# Reading a Binder Interface on a Putative Pre-16S rRNA Nuclease

The surface covered by the binder comprised a helix, the loop after it and neighboring strands of a putative bacterial pre-16S rRNA nuclease. The binder was an 86-residue helical miniprotein.

Target sequence: MRILGIDFGKKRVGLSLTDEKGMMAFPHGVYENDFTLLKRVVALINEKGVGEIVIGHSLDKAGKPNEIHKRVEEFVTDLTLETGLPIHLEPEQYTTQAALRIQGRNAMTDAAAATLILENFITRHKNN

Starting binder: MLAIIAILRFLARQAKTEKEMYAAINITRGPIKEARREMEKIEEKNGGGSKNSPGYIPLDYFVEELKKIVKSLVQRILQKQIEEQQ

In silico complex, binder last:
């Protein structure tokens, strides 16, 4: 089954998907972070046969949740309720994310960030 | 409905591993889906005023209590993952 990668942003959400074996990540697209987001992500999960979800997270310097982390928690709760699927937090590495974000936020960089999140998860948990 | 809530709270409290917590979430999702389906039927038969009906109000309370169980389990799962990354 495929794995869905999510880069959750305040205004936009970047998306990536693996192949059917969960081995390689590809950028998928960007959804607006509006009232339709949950329904659209659930629809994508059903359409593509997603069995696991990976979402990027960051904490402040003290290791405490910031405002965006609280929104991620709420979205994860809603997504878990609607799908019953396992959702994994993937830590976002500052240096890699900073380099990507310096080029500006747009659909390309948001989808690429989601792909990187998913690639990092695969490398750490799924050999090969 | 109150007995089901109590049973599901107990199962959620007994879950210790991430696998067990997802199992408890998925057991809890079933009654939520069933109650939502019944609420939709009430809305279809009664039109816009259904949220004040005797059948709708207890179902809404039931759904909200079970959502609290799911929310608590998700929070525990995420906190456990964060701790394991440290």
């Amino acid at each position: 089954m495929r794995i869905l990668g999510i880069d959750f942003g305040k205004k936009r959400v970047g998306l990536s998907l693996t192949d059917e074996k969960g081995m390689m990540a590809f950028p998928h697209g960007v959804y607006e972070n509006d009232f339709t987001l949950l329904k659209r992500v659930v629809a994508l999960i059903n359409e593509k046969g997603v069995g696991e979800i990976v979402i990027g997270h960051s904490l402040d310097k003290a290791g405490k949740p910031n405002e965006i982390h609280k929104r991620v928690e709420e979205f994860v709760t809603d997504l878990t309720l609607e799908t019953g699927l396992p959702i994994h937090l993937e830590p976002e590495q500052y240096t890699t994310q900073a380099a990507l974000r310096i080029q500006g936020r747009n659909a390309m960089t948001d989808a690429a960030a989601a792909t990187l999140i998913l690639e990092n998860f695969i490398t750490r948990h799924k050999n090969n | 409905m109150l007995a089901i809530i109590a049973i599901l709270r107990f199962l959620a409290r007994q879950a210790k591993t991430e696998k067990e917590m997802y199992a408890a979430i998925n057991i809890t999702r079933g009654p939520i889906k069933e109650a939502r389906r019944e609420m939709e039927k009430i809305e279809e038969k009664n039109g816009g005023g259904s949220k004040n009906s005797p059948g709708y109000i207890p179902l809404d309370y039931f759904v909200e209590e079970l959502k609290k169980i799911v929310k608590s389990l998700v929070q525990r799962i995420l906190q456990k993952q964060i701790e394991e990354q440290q």

The binder's second helix lay against target residues T80 to I87. Its third helix followed the target helix from E73 to L81 and reached strand residues H57, I87, L89 and P91.

All structures and binding outcomes here came from computational prediction, not measurement. Each candidate was built from and compared with the reference, the best design up to that point. Mutations always refer to the binder.

## 1. R36N/V74G

Binder R36 formed a salt bridge with target E82, and V74 rested on target V76, T77 and T80. When R36N/V74G was applied, predicted binding went down sharply. Neither new residue held a steady contact. Losing the charge pair and the packing probably both mattered, and glycine also tends to destabilize helices.

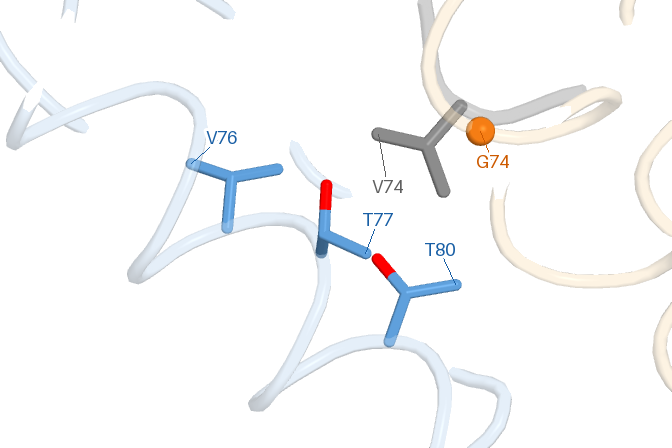
V74G beside target V76, T77 and T80, with the old side chain gray, the new one orange and target residues blue. These views use one predicted model apiece and draw its polar contacts as dashes; only those that persist from model to model count as bonds in the text.

## 2. L78M/Q81W

Binder L78 touched target E73, V76 and L89, while Q81 hydrogen-bonded to the backbone of target I87 and L89. Introducing L78M/Q81W greatly lowered predicted binding. M78 traded V76 for target H69 and V72, W81 lay against target H57, L59 and P91, and other contacts shifted. The new packing apparently could not replace the strand hydrogen bonds.

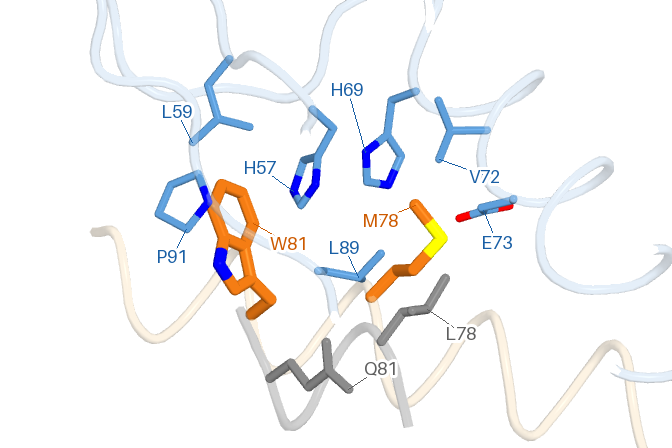
L78M/Q81W with target H57, L59, H69, V72, E73, L89 and P91.

## 3. I32L/Q75R

Binder I32 only grazed target L81, as Q75 did target E73. What I32L/Q75R did was leave predicted binding about as it was, so the reference stayed. L32 remained marginal, and R75 formed a salt bridge with E73. Exposed charge pairs often gain little because water competes for them.

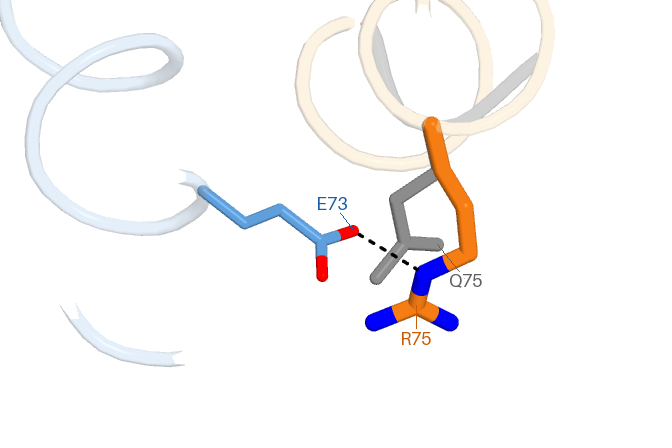
Q75R with target E73.

## 4. R29S/Q75D/L78Q

Binder R29 hydrogen-bonded to the backbone of target L81 and E82 and lay against L81, T83 and G84. Q75 and L78 both bordered target E73. With R29S/Q75D/L78Q applied, predicted binding fell steeply. No reliable pose emerged. Serine lacks arginine's reach, aspartate could repel E73, and glutamine suits a hydrophobic patch poorly.

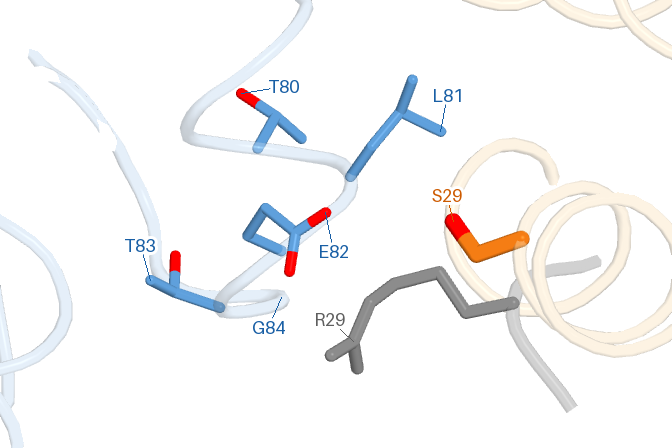
R29S with target T80 through G84.

## 5. Y22W/R29N/I82W

Binder Y22 touched target P86 and hydrogen-bonded to the I87 backbone, R29 held the end of the target helix, and I82 touched target L89. Introducing Y22W/R29N/I82W lowered predicted binding markedly. The binder's placement became uncertain, perhaps because the tryptophans crowded the interface or asparagine was too short.

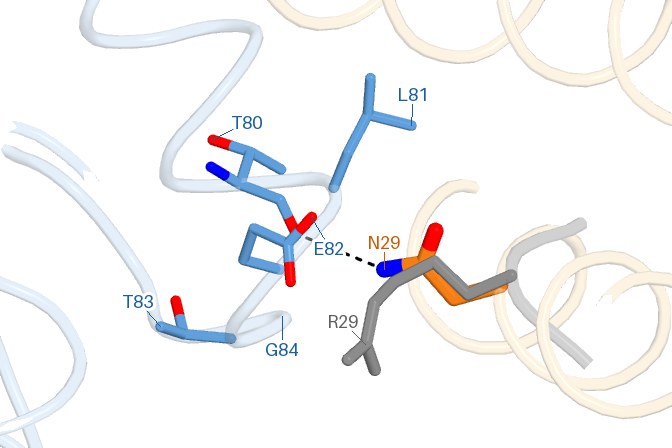
R29N with target T80 through G84.

## 6. Y22E/V74T/Q85M

Binder Y22 met the target loop and V74 the target helix. Q85 hydrogen-bonded to target H57 and the L89 backbone and touched P91. The predicted effect of Y22E/V74T/Q85M was a large reduction in binding. No dependable complex was modelled. Plausibly, two packing sites became too polar while methionine gave up glutamine's hydrogen bonds.

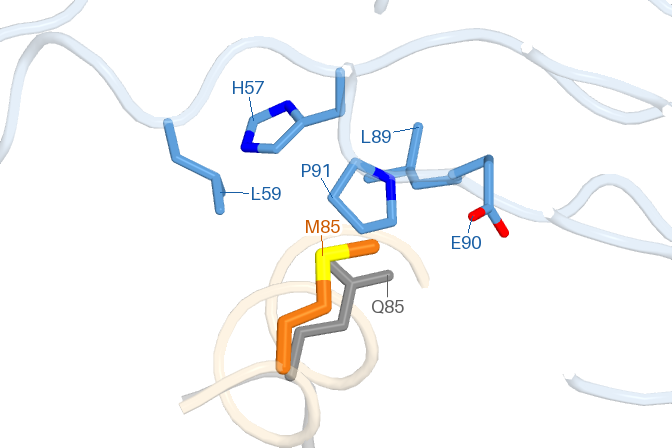
Q85M with target H57, L59, L89, E90 and P91.

## 7. Y22L/V70I

Binder Y22 contacted target P86 and I87, and V70 leaned on target L81. When Y22L/V70I was applied, predicted binding went up, and this candidate became the reference. L22 lost the hydrogen bond but nestled against target L85 and P86, while I70 kept the L81 contact. Better hydrophobic fit was a likely cause, though neither mutation was tried alone.

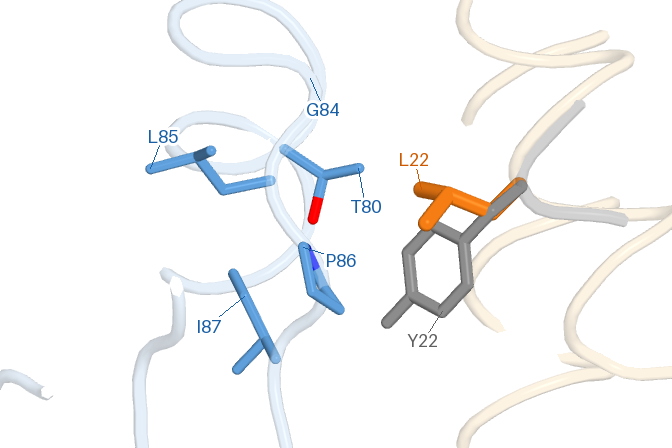
Y22L with target T80, G84, L85, P86 and I87.

## 8. K19A/N26H

Binder K19 had no steady target contact, while N26 touched target G84 and hydrogen-bonded to its backbone. Introducing K19A/N26H substantially lowered predicted binding. A19 made no lasting contact, and H26 touched G84 without the bond, although binder R29 gained one to the target T80 backbone. The ring may have fitted the loop less well, but an indirect effect of K19A remained possible.

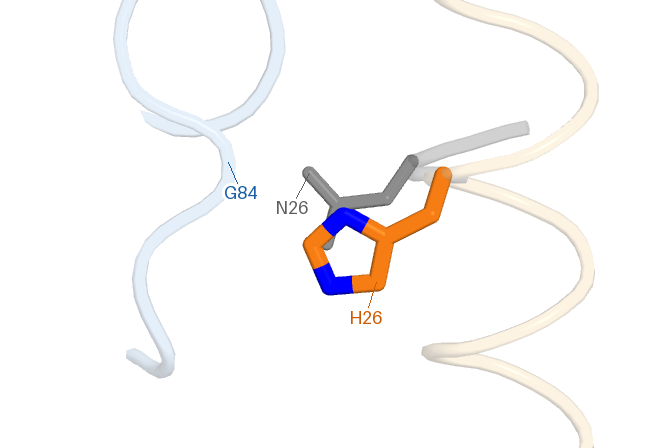
N26H with target G84.

## 9. N26V/R36F/L78F

Binder N26 bonded to target G84, R36 paired with E82, and L78 sat on E73, V76 and L89. What N26V/R36F/L78F did was reduce predicted binding severely. The pose was unresolved. Two polar interactions were no longer possible, and phenylalanine may have been too bulky at 78.

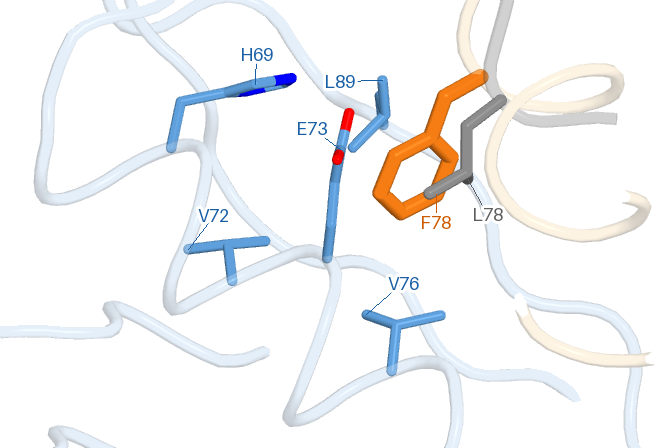
L78F with target H69, V72, E73, V76 and L89.

## 10. R29F/I70L/L78M

Binder R29 and I70 both touched target L81, and L78 spanned the target's helix and strand. With R29F/I70L/L78M applied, predicted binding dropped a long way. The binder found no convincing position. Phenylalanine's inability to reproduce arginine's hydrogen bonds offered one explanation, though the milder swaps could have contributed.

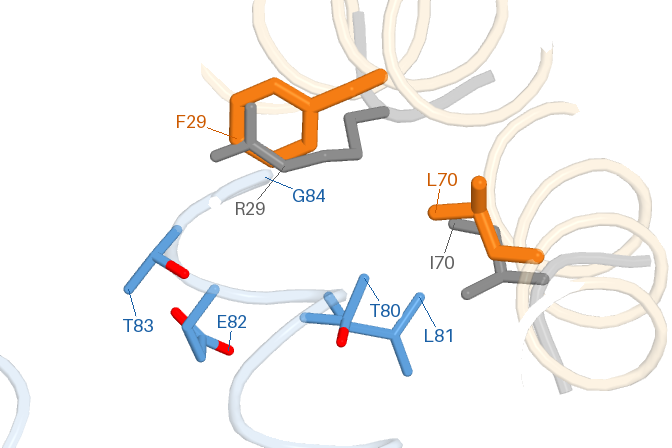
R29F/I70L with target T80 through G84.

## 11. I32L/Q81A/Q85Y

Binder I32 now rested on target L81, while Q81 and Q85 bonded to the target strand at I87 and L89. Introducing I32L/Q81A/Q85Y greatly lowered predicted binding. No trustworthy pose resulted. Because I32L had been tolerated in candidate 3, the loss of the glutamines was the likelier cause.

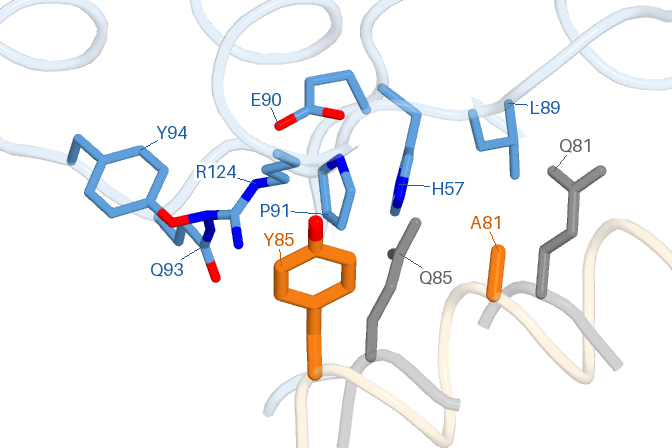
Q81A/Q85Y with target H57, L89, E90, P91, Q93, Y94 and R124.

## 12. L22I/N26K/Q81M

Binder L22 touched target L85 and P86, N26 bonded to G84, and Q81 bonded to I87 and L89. The effect of L22I/N26K/Q81M was much weaker predicted binding. The binder could not be placed reliably. Methionine resembles glutamine in size but lacks its amide, and lysine may have overshot the loop.

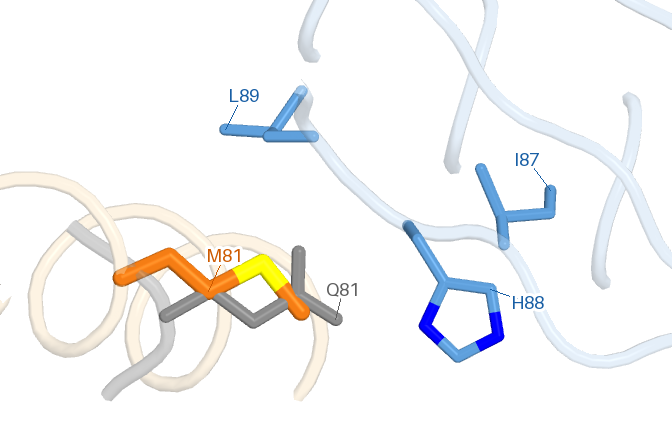
Q81M with target I87, H88 and L89.

## 13. R36E/L78I/I82L

Binder R36 paired with target E82, and L78 and I82 shared target L89. When R36E/L78I/I82L was applied, predicted binding went down, though less steeply than in the other losses. E36 had no steady partner, I78 kept leucine's contacts, and L82 moved to target H69. Charge reversal near E82 and reduced coverage of L89 were both plausible costs.

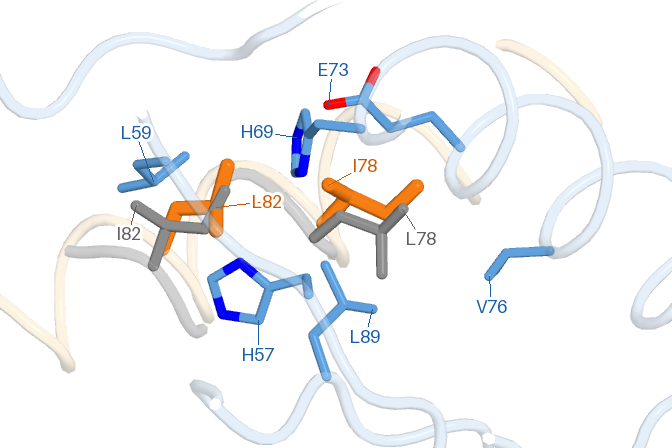
L78I/I82L with target H57, L59, H69, E73, V76 and L89.

## 14. N26Y/Q81W/Q85T

Binder N26 hydrogen-bonded to the target loop at G84, and Q81 and Q85 to the strand beyond it. Introducing N26Y/Q81W/Q85T lowered predicted binding sharply. The modelled arrangement was unreliable. Two large rings and a short threonine probably could not match the geometry of the amides.

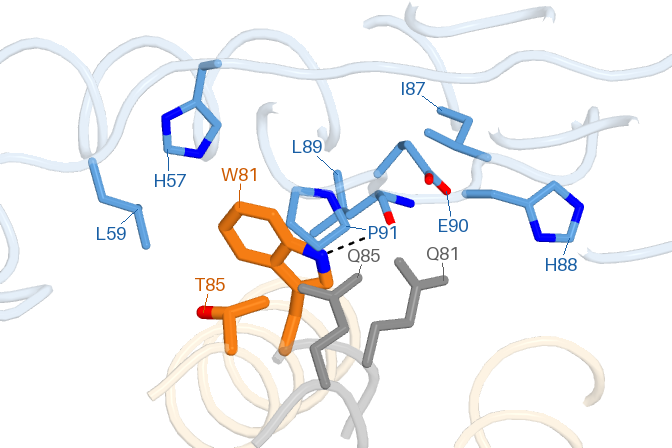
Q81W/Q85T with target H57, L59 and I87 through P91.

## 15. N26H/R29L

Binder N26 and R29 together held target L81 through G84. What N26H/R29L did was cut predicted binding heavily. H26 kept the G84 hydrogen bond this time, so histidine did not necessarily break it. L29 touched only L81, suggesting that arginine's lost backbone bonds mattered, although N26H had also accompanied a large drop in candidate 8.

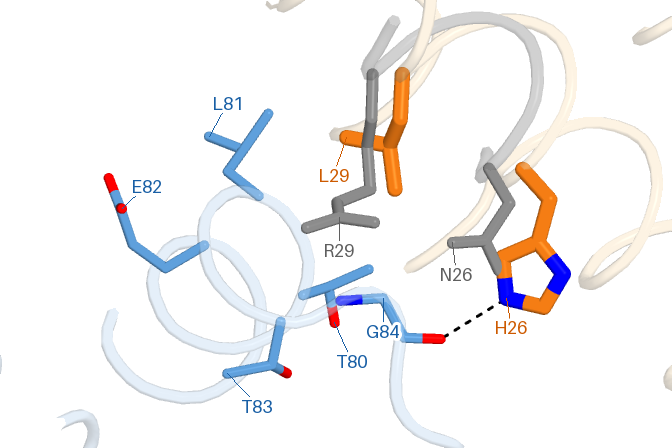
N26H/R29L with target T80 through G84.

## 16. R29H/V74T/L78N

Binder R29 bonded to the end of the target helix, while V74 and L78 lay along it, sharing target V76. With R29H/V74T/L78N applied, predicted binding fell considerably. The pose remained in doubt. Histidine probably lacked the necessary reach, and the other mutations put polar groups on a packing face.

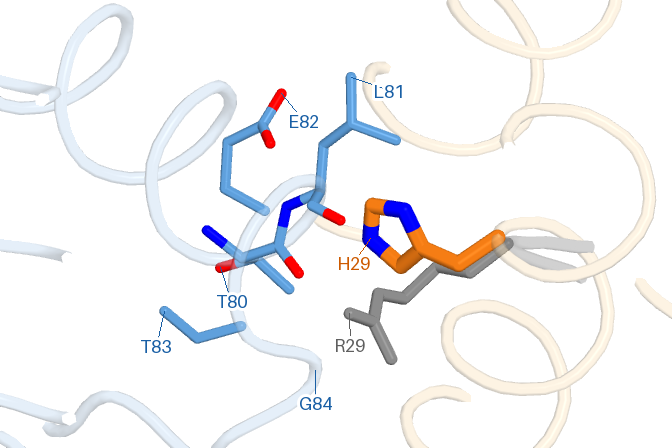
R29H with target T80 through G84, the variant laid onto the earlier design's pose.

## 17. I70L/V74A

Binder I70 touched target L81, and V74 covered V76, T77 and T80. Introducing I70L/V74A lowered predicted binding by a wide margin. L70 still met L81, but A74 reached only T77, and binder K67 lost its L81 contact. As with glycine earlier, the smaller residue at 74 likely left the interface underfilled.

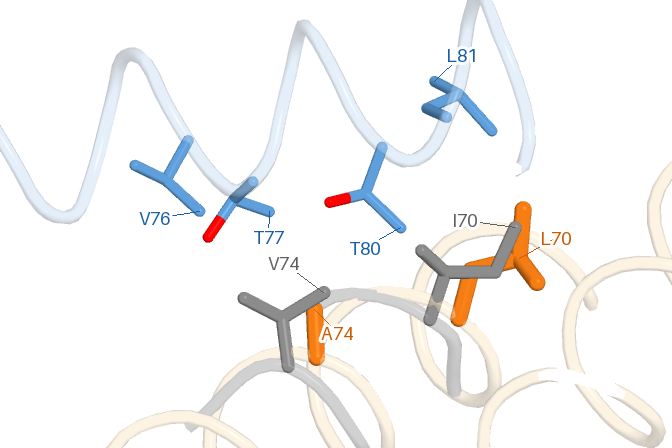
I70L/V74A with target V76, T77, T80 and L81.

## 18. L2E/G30K/Y61K

Binder L2, G30 and Y61, one in each helix, had no steady target contacts. What L2E/G30K/Y61K did was boost predicted binding, making this candidate the reference. The new residues also stayed clear of the target, so contacts did not explain the gain. Replacing a helical glycine might have steadied the fold.

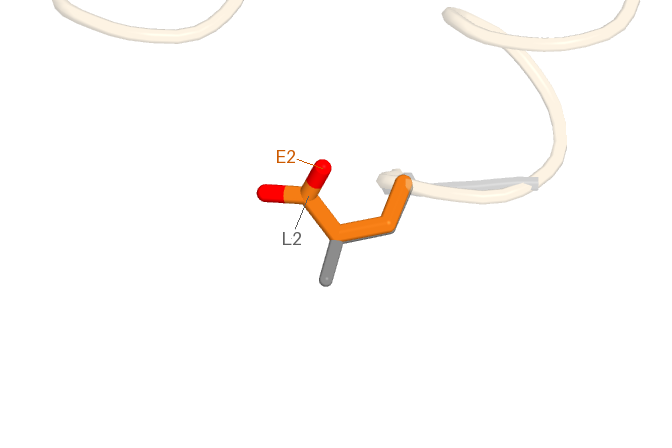
L2E, with no target residue close enough to be drawn.

## The resulting design and what the target wanted

Candidate 18 was the best overall, carrying L2E/Y22L/G30K/Y61K/V70I. Its predicted binding far exceeded that of the starting design, and its interface was modelled with confidence.

Final binder: MEAIIAILRFLARQAKTEKEMLAAINITRKPIKEARREMEKIEEKNGGGSKNSPGYIPLDKFVEELKKIIKSLVQRILQKQIEEQQ

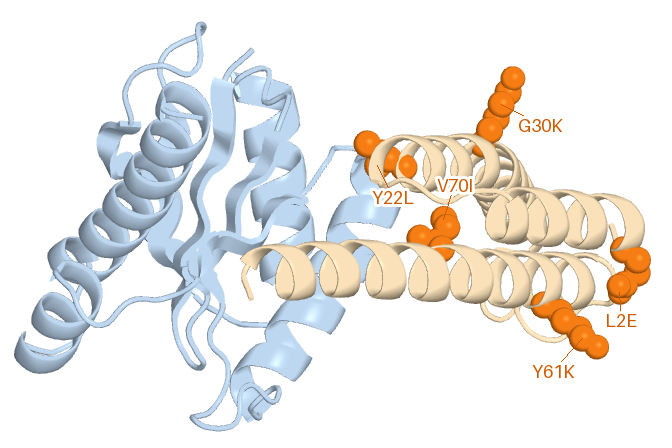
The whole final complex, with the target pale blue, the binder pale orange and side chains that differ from the start as orange spheres.

Because mutations came in groups, the preferences at individual positions remained inferences. The predictions favored polar side chains that reached the target's exposed backbone: binder R29 at target L81 and E82, N26 at G84, and Q81 and Q85 along the I87 to L89 strand. They also favored a positive charge at binder 36, opposite target E82.

For packing, they favored medium aliphatic residues: binder L22 on target L85 and P86, V74 on T77 and T80, L78 on V76 and L89, and I82 on L89. Isoleucine at 70 came with a gain, although it held no steady contact in the final model. Binder positions 32 and 75 tolerated leucine and arginine.

The predictions argued against replacing the hydrogen-bonding residues, shrinking V74, making 74 or 78 polar, and adding bulky aromatics to the interface. Away from the interface, they favored the charged trio E2, K30 and K61.